# Editing a nanobody against a DUF3343 domain-containing protein

The target is a DUF3343 domain-containing protein from Oceanispirochaeta: MHDFLFTFETTHQALKGEKYLKSLSYKVKLIPTPFEIFAECGFSLAVQLGEEGLEKVKNDKNWLHADCYLIIQESGGKKHYERV

The starting binder is a nanobody, numbered sequentially along its chain: EVQLVESGGGLVQAGGSLRLSCAASGFNLINNSMTWYRQAPGKEREWVAAIEEDGLHIYADSVKGRFTISRDNSKNTVYLQMNSLKPEDTAVYYCNVRLHRSPREDDDYWGQGTQVTVSS

Backbone model:
């Protein structure tokens, strides 16, 4: 189980994505896009997924997203984002 | 010079209401989004509500149904109407704008904040 960040082209896509992921019972948070990530939309989704969960949703046609990042929690509360 | 000035904070009893203002200068709110954040003592800063360029209103789950964000473009000001306040809403409230002039983090602007204290 890891934390992932999905970015979007529009905020409406982010809101629809939140609804979609919640409908699949994933733990999802709508958050402002981290400043170190360049995205067209100012809001992103942080979601906890396992390997199977990521494979299921990343390319699922039931929603639209731009990019996906692995969220790596470092010591001291700092986060690092790695594009996947 | 870009400036954001928050006002309207204060002490209020639980269940009460406050209206915060964020007056902007040095840029026009019409073509920009603005986000309200808050930070309680000993906690990380968290987003609360945002208004997008096209007028879309977005709320954190903890405040949905209680808070309402709005904008007055003629006054270049964004408001946060806070109803049904709880002690957990006690924090310094900040407004924030990220200007789309460049892909750098340095285009991120904050006000100095306004204190909201909710007594039980």

All structures and binding effects described here are computed predictions, and none has been measured.

## Step 1: I58F

The starting design is the current lead. Its Ile58, in CDR2, rests against the target's Thr11 and Phe43. Carrying I58F, the binder is predicted to form a far weaker interaction with the target than the current lead does.

The variant has no reliable modelled placement on the target. Phenylalanine is still hydrophobic, but its broad, rigid ring may not fit where the compact isoleucine does. The edit is dropped.

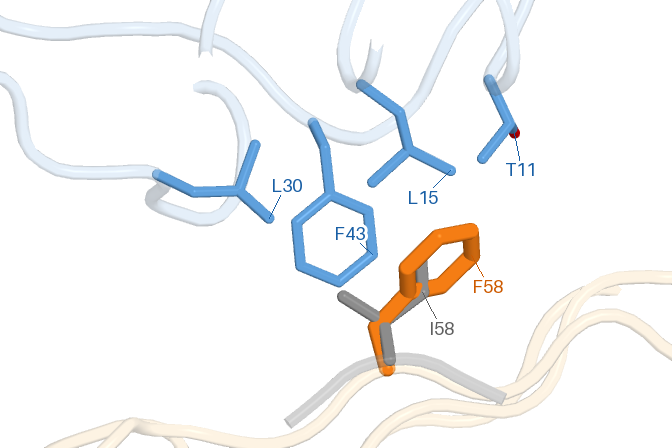
I58F near the target's Thr11, Leu15, Leu30 and Phe43, with the old side chain gray, the new one orange and target residues blue. Dashes in these pictures mark polar contacts in a single prediction; a bond that most other predictions lack is treated as absent in the text.

## Step 2: I58M+P103L

Binder Ile58 changes again, now together with Pro103, a CDR3 residue lying against the target's Phe38. Swap in I58M+P103L and the design is expected to end up a weaker binder.

Its position on the target is uncertain. Methionine changes the shape of one contact, while losing proline may loosen CDR3, and this step cannot separate the two effects. Neither edit is kept.

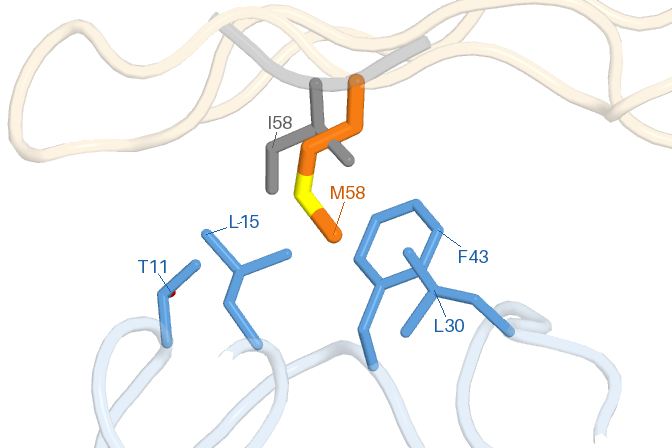
I58M with the target's Thr11, Leu15, Leu30 and Phe43.

## Step 3: I58M

Here methionine alone replaces binder Ile58, the neighbor of the target's Thr11 and Phe43. For the I58M variant, predicted affinity falls relative to the current lead.

Again no dependable pose emerges, so this edit is harmful even without P103L. A flexible, unbranched chain probably fills the site less well than isoleucine, despite being similarly oily. Ile58 stays.

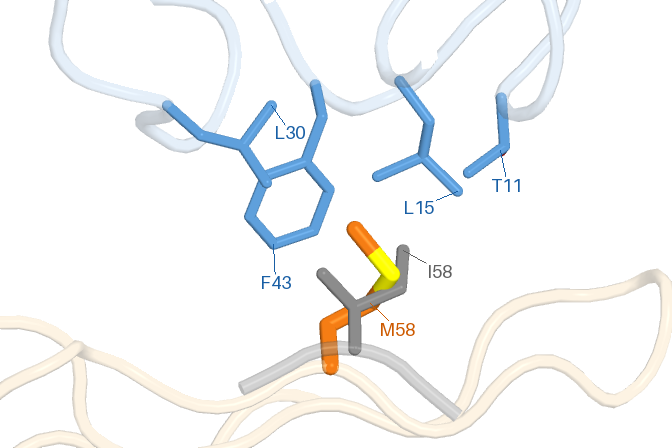
I58M beside the target's Thr11, Leu15, Leu30 and Phe43.

## Step 4: E52N+D54K

Both edits remove negative charge from the binder's CDR2. Glu52 lies against the target's Thr11, while Asp54 has no lasting contact. Adding E52N+D54K to the binder should make predicted binding tighter.

Asn52 now hydrogen-bonds to the target's Thr11 and meets its Phe43, and Lys54 also reaches that threonine. The pose shifts. Binder Trp47 gives up the target's Leu30, including a backbone hydrogen bond, and Phe43, but gains Ile31. Binder Thr35 picks up target Pro32, and binder Glu44 picks up target Gly77.

A short, neutral amide plausibly suits a hydroxyl next to an aromatic ring better than glutamate does, though neither edit can be credited alone. This variant becomes the current lead.

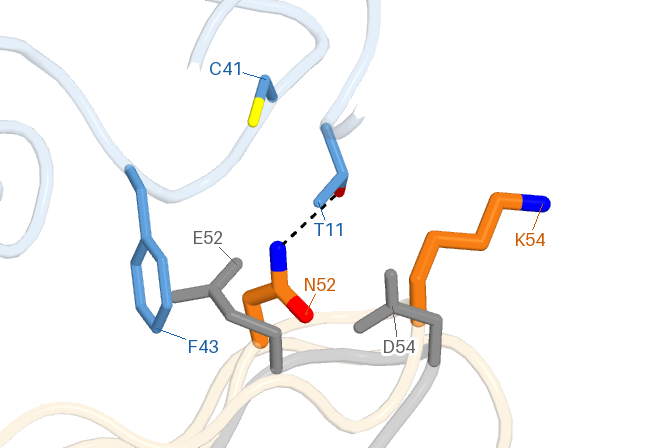
E52N+D54K with the target's Thr11, Cys41 and Phe43, the old binder laid onto the new pose.

## Step 5: R98W

Arg98, in the binder's CDR3, hydrogen-bonds to the backbone of the target's Thr33, Pro34 and Ile37 and leans on its Phe35. The R98W change is predicted to hurt binding badly.

The variant cannot be placed with confidence. Arginine can donate hydrogen bonds in several directions, and in this version of the binder a tryptophan apparently cannot make up for losing them. The edit is not kept.

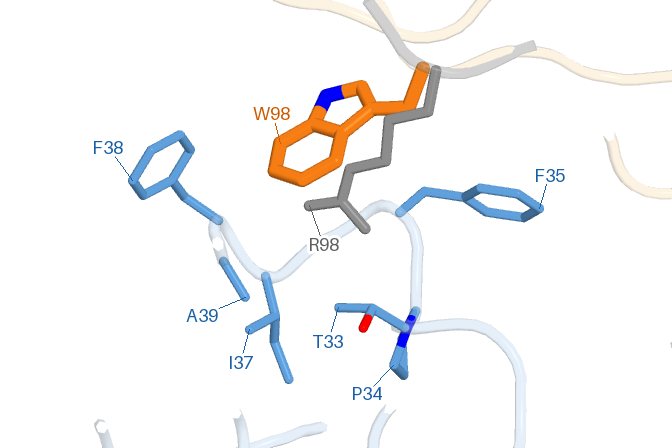
R98W near the target's Thr33, Pro34, Phe35 and Ile37, the variant laid onto the earlier design's pose.

## Step 6: S33N+E53L+L56K+I58Y

Binder Ser33, in CDR1, grazes the target's Gly42. In CDR2, Glu53 contacts the target's Cys41 and hydrogen-bonds to the Gly42 backbone, and Leu56 lies against target Leu15 and Phe43. Binder Ile58 now nestles among the target's Leu30, Ile31, Pro32 and Phe43. Carrying S33N+E53L+L56K+I58Y, the binder forms a much weaker predicted interaction than the current lead.

No trustworthy pose results. Putting a charge and a bulky ring on a hydrophobic patch could be responsible, as could losing the glutamate. The whole set is discarded.

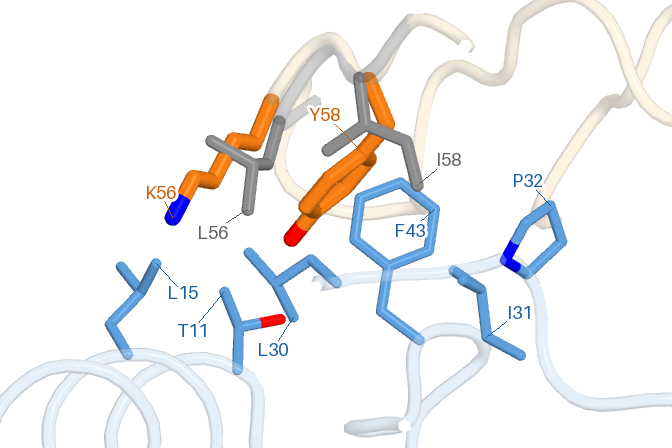
I58Y and L56K with the target's Leu15, Leu30, Pro32 and Phe43, the variant laid onto the earlier design's pose.

## Step 7: K54T+R98W+H100K+D108N

Binder Lys54 touches the target's Thr11. In CDR3, Arg98 holds the backbone around target Phe35, Asp108 rests on that ring, and His100 skims the target's Phe38, Ala39 and Glu40. Swap in K54T+R98W+H100K+D108N and the design is expected to end up a stronger binder.

Trp98 lies against the target's Phe35 and Phe38, and Lys100 also meets Phe38. Thr54 and Asn108 only brush their old partners, and binder Ala50 loses target Phe43.

R98W alone was very costly, so its effect depends on the accompanying edits. Perhaps the changes at binder positions 100 and 108 let the large ring settle against the target's phenylalanines. All four edits pass into the current lead.

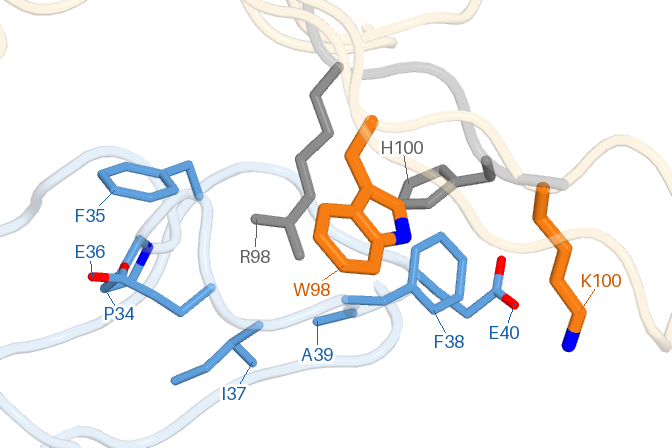
R98W and H100K with the target's Phe35, Ile37, Phe38 and Glu40.

## Step 8: E53R

This edit reverses the charge of binder Glu53, which contacts the target's Cys41 and hydrogen-bonds to its Gly42 backbone. For the E53R variant, computed affinity falls steeply.

Arg53 loses both interactions and only grazes the target's Glu40, while binder Glu44 loses target Lys78. A faint approach to an opposite charge seems a poor trade for a backbone hydrogen bond. Glu53 is retained.

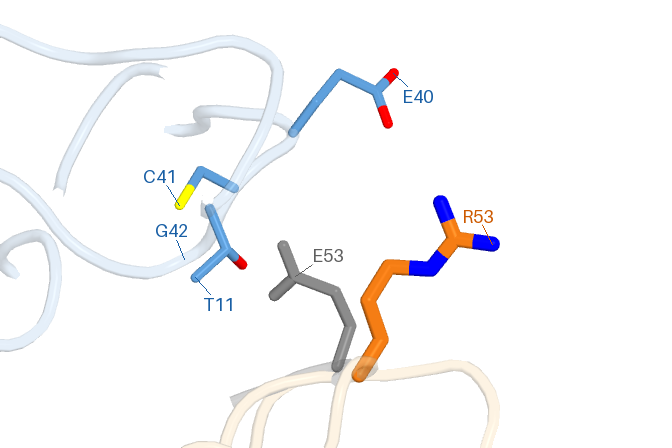
E53R with the target's Glu40, Cys41 and Gly42.

## Step 9: T35S+I58H

Binder Thr35, in CDR1, sits against the target's Pro32, and binder Ile58 covers that proline along with Leu30, Ile31 and Phe43. Adding T35S+I58H is predicted to make binding much weaker.

The modelled complex is unreliable. Serine removes a methyl group and histidine brings a polar ring, so both may weaken the nonpolar cover around the target's Pro32. Both are dropped.

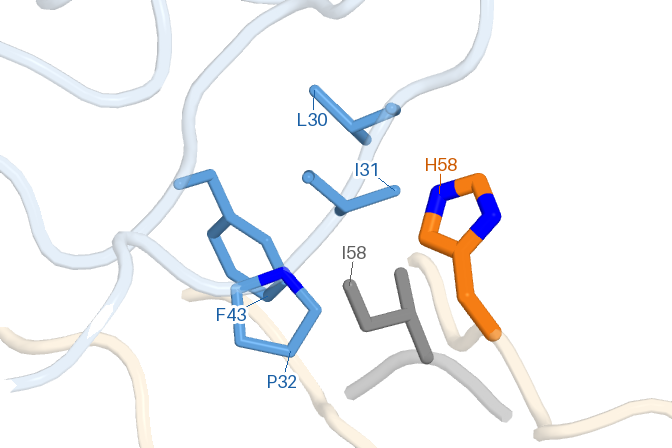
I58H with the target's Leu30, Ile31, Pro32 and Phe43.

## Step 10: E53S+T54G+W98D+N108D

In the binder's CDR2, Glu53 engages the target's Cys41 and Gly42, and Thr54 brushes its Thr11. In CDR3, Trp98 spans target Phe35 and Phe38, with Asn108 at the edge of Phe35. The E53S+T54G+W98D+N108D change hurts predicted binding severely.

No clear pose is found. Replacing a large ring with aspartate, and adding another acid nearby, probably suits this aromatic, acidic target loop poorly, though the CDR2 edits may contribute. The current lead is unchanged.

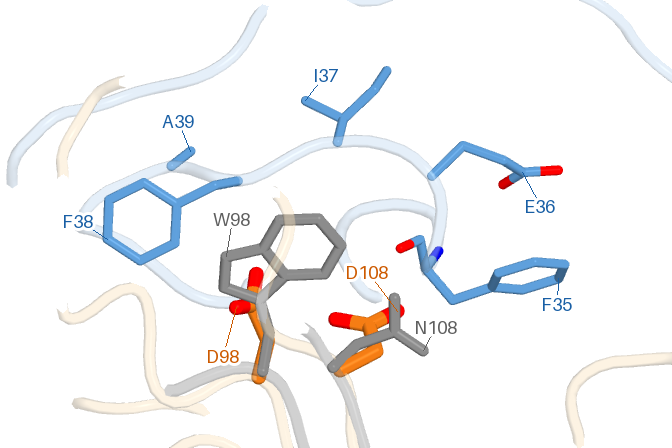
W98D and N108D near the target's Phe35, Glu36 and Phe38, the variant laid onto the earlier design's pose.

## Step 11: N52F+H57T+W98A+L99I

Binder Asn52 hydrogen-bonds to the target's Thr11 and touches its Phe43, which binder His57 also skims. In CDR3, Trp98 covers target Phe35 and Phe38, while Leu99 has no consistent partner. Carrying N52F+H57T+W98A+L99I, the binder is expected to interact far more weakly than the current lead.

Its placement is unresolved. The set removes both a hydrogen-bonding amide and a broad aromatic surface, and either loss might be enough. None of it is carried forward.

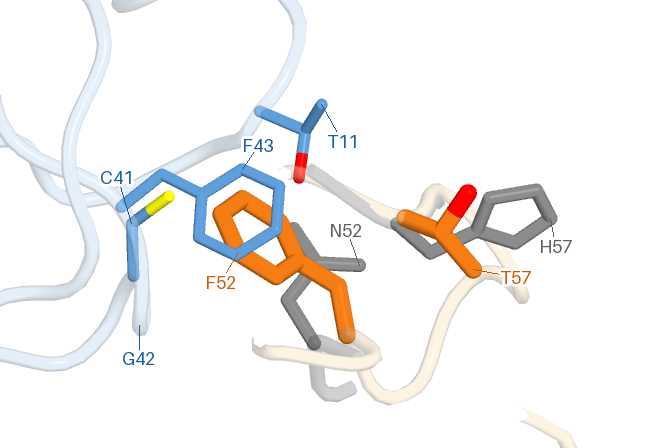
N52F and H57T with the target's Thr11 and Phe43, the variant laid onto the earlier design's pose.

## Step 12: N52I

Isoleucine, similar in size but nonpolar, replaces binder Asn52 beside the target's Thr11 and Phe43. Swap in N52I and the design ends up a much weaker binder in the predictions.

Ile52 keeps target Phe43 but loses the hydrogen bond, and the pose moves. Binder Ser33 and Ala50 gain target Phe43, and binder Glu53 gains target Thr11. Meanwhile the binder's Ala50, Leu56 and Trp98 lose the target's Pro32, Phe43 and Phe38, respectively. The asparagine's hydrogen bond may help align the whole interface, and Asn52 stays.

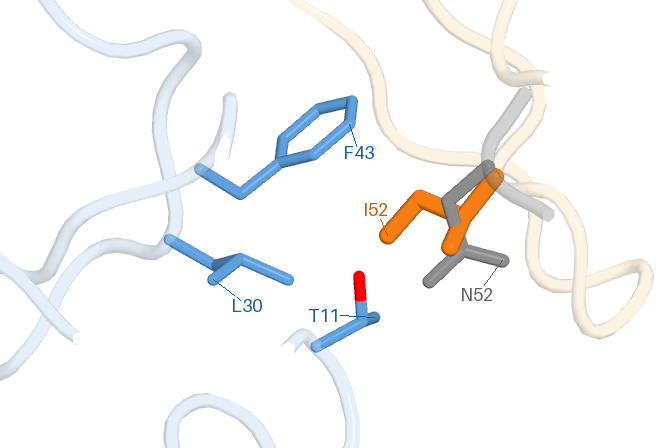
N52I with the target's Thr11, Leu30 and Phe43, the old binder laid onto the new pose.

## Step 13: K100F

Lys100, in the binder's CDR3, lies against the target's Phe38. For the K100F variant, affinity is predicted to fall relative to the current lead.

Phe100 still contacts that ring, and binder Ala50 regains target Phe43, so the contacts do not explain the decline. One possibility is that a positive charge is useful near the target's Glu40. The lysine is kept.

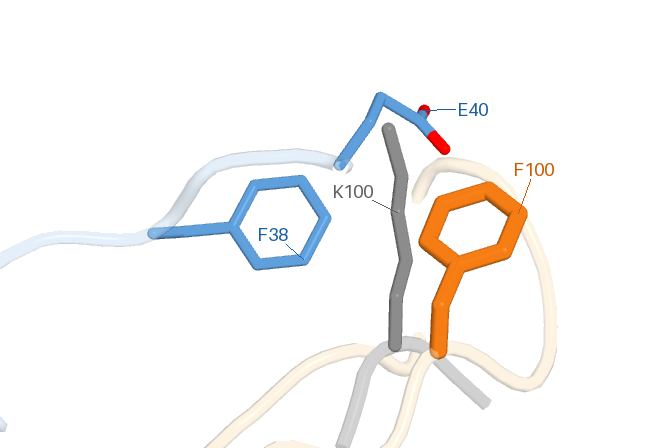
K100F with the target's Phe38 and Glu40.

## Step 14: S33L+N52Y+L56Q+I58V

Binder Ser33 lightly touches the target's Gly42, and binder Asn52 hydrogen-bonds to target Thr11. Asn52 also shares target Phe43 with the binder's Leu56 and Ile58, which extend to target Leu15 and the Leu30 to Pro32 stretch, respectively. Adding S33L+N52Y+L56Q+I58V should make modelled binding far weaker.

The variant finds no convincing pose. The side chains around the target's Phe43 become bulkier, more polar or shorter all at once, which likely spoils their fit. The set is dropped with no single cause identified.

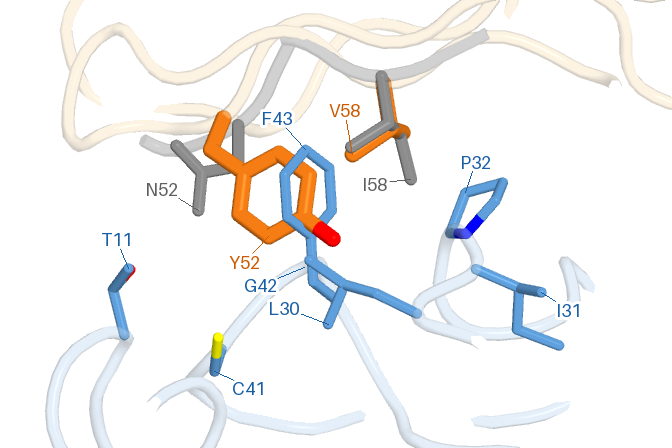
N52Y and I58V with the target's Thr11, Leu30, Pro32 and Phe43, the variant laid onto the earlier design's pose.

## Step 15: L56F+N108T

Binder Leu56 rests on the target's Leu15 and Phe43, and binder Asn108 just reaches its Phe35. The L56F+N108T change is computed to hurt binding greatly.

Phe56 keeps the leucine's partners and adds target Leu30, Thr108 still skims target Phe35, and binder Asp106 gains target Phe38. These contacts offer no clear reason for the loss, a reminder that touching more residues need not mean fitting better. Neither edit is kept.

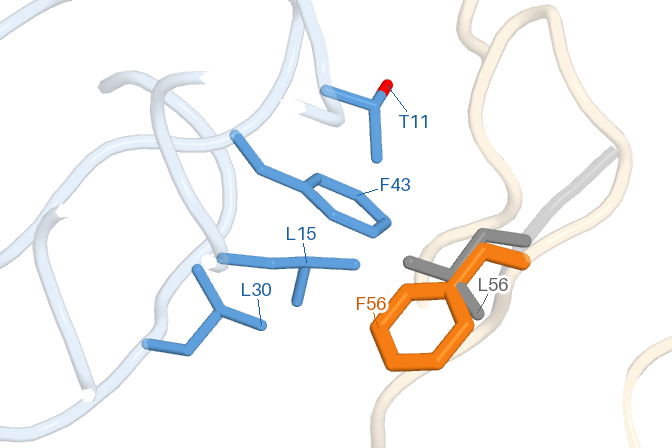
L56F with the target's Leu15, Leu30 and Phe43.

## Step 16: I58F

The first edit returns in a different setting, with binder Ile58 now against the target's Leu30, Ile31, Pro32 and Phe43. Carrying I58F, the binder forms a far weaker predicted interaction than the current lead.

As before, its pose is in doubt. The same result in both backgrounds suggests that this site accommodates a ring poorly. Ile58 remains.

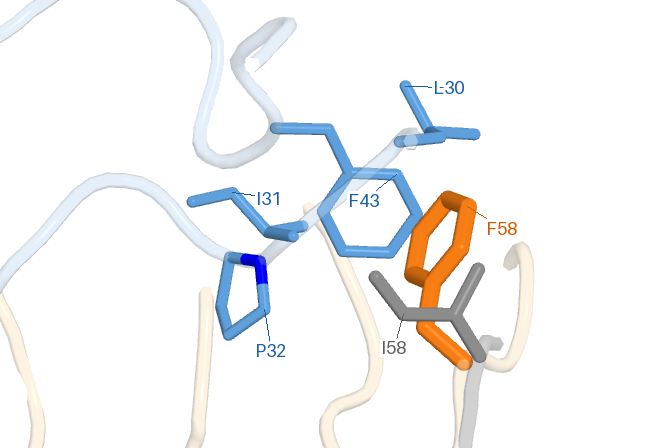
I58F among the target's Leu30, Ile31, Pro32 and Phe43, the variant laid onto the earlier design's pose.

## Step 17: I51P

Ile51, in the binder's CDR2, has only a glancing contact with the target's Phe43. Swap in I51P and the design is predicted to end up a much weaker binder.

No reliable complex emerges, and such a small contact hardly accounts for that. Proline restricts the backbone and lacks an amide hydrogen, so it may distort the strand that presents binder Asn52 and Glu53. The edit is discarded.

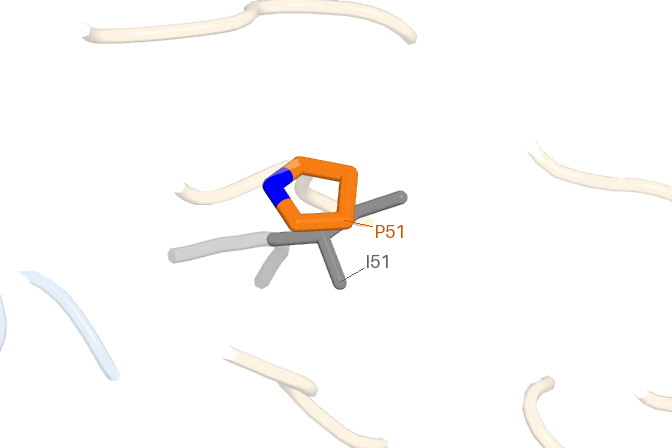
I51P, with no target residue close enough to be drawn.

## Step 18: N52L+K100Q

Binder Asn52 hydrogen-bonds to the target's Thr11 beside its Phe43, and binder Lys100 contacts its Phe38. For the N52L+K100Q variant, expected affinity falls sharply.

The binder's placement is again uncertain. Leucine cannot make the side-chain hydrogen bond and glutamine lacks the positive charge. This echoes steps 12 and 13, though the share of each edit is unknown. The current lead stands.

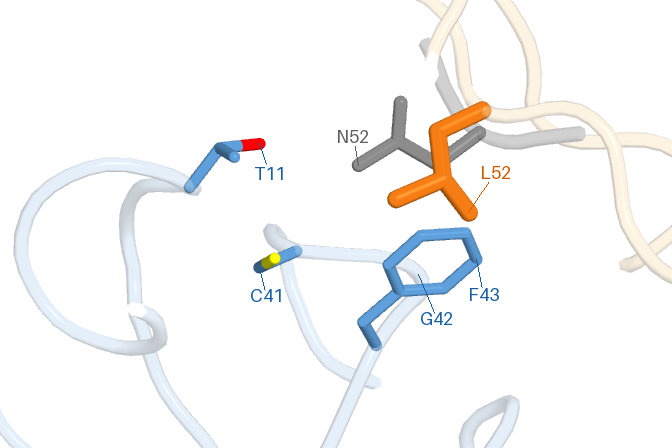
N52L with the target's Thr11 and Phe43, the variant laid onto the earlier design's pose.

## Step 19: D106V

Asp106, in the binder's CDR3, makes no persistent contact with the target. Adding D106V to the binder is predicted to make binding much tighter.

Val106 lies against the target's Phe38, joining the binder's Trp98 and Lys100 around that ring. A small hydrophobic side chain probably covers it at less cost than an aspartate, which would have to shed water. Removing a negative charge near an acidic target loop may also help. The edit is kept.

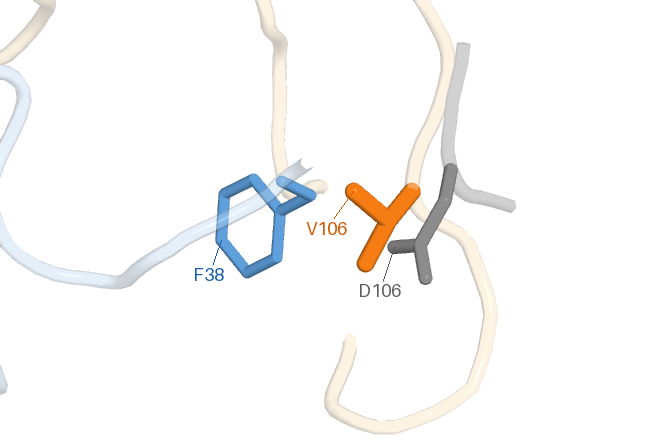
D106V with the target's Phe38.

## The final design

The step 19 variant is the best overall, with a confidently modelled interface and far stronger predicted binding than the start. Relative to the starting sequence, it carries E52N+D54T+R98W+H100K+D106V+D108N.

Final sequence: EVQLVESGGGLVQAGGSLRLSCAASGFNLINNSMTWYRQAPGKEREWVAAINETGLHIYADSVKGRFTISRDNSKNTVYLQMNSLKPEDTAVYYCNVWLKRSPREVDNYWGQGTQVTVSS

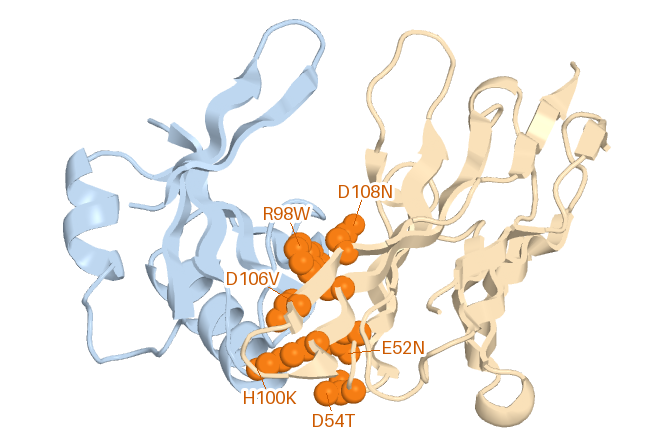
The whole final complex, with the target pale blue, the binder pale orange and the side chains that differ from the start as orange spheres.

## What this target wants from a binder

The predictions favor closely fitting aliphatic side chains on the target's hydrophobic patch of Leu15, Leu30, Ile31, Pro32 and Phe43. Binder Ile58 and Leu56 cover it, supported by Thr35, Trp47 and Ala50. At its edge, they favor binder Asn52 for a hydrogen bond to target Thr11, and binder Glu53 for one to the target's Gly42 backbone.

On the target's loop from Phe35 to Glu40, they favor aromatic and hydrophobic cover with a positive charge alongside. In the final model, binder Trp98 contacts the target's Phe35, Ile37 and Phe38 and hydrogen-bonds to the backbone of the first two, though tryptophan appears in an improved design only with companion edits. Binder Val106 and Lys100 flank target Phe38, and the lysine forms a salt bridge with target Glu40. The framework helps too: binder Tyr37 and Trp110 meet target Phe35, binder Asp61 pairs with target Lys29, and binder Glu44 rests on target Gly77 and Lys78.

In the binder, the predictions argue against rings or methionine at 58, hydrophobic replacements at 52, arginine at 53, proline at 51 and phenylalanine at 100. Replacing Leu56 or shrinking Trp98 also looks unfavorable, although those edits appear only in combinations.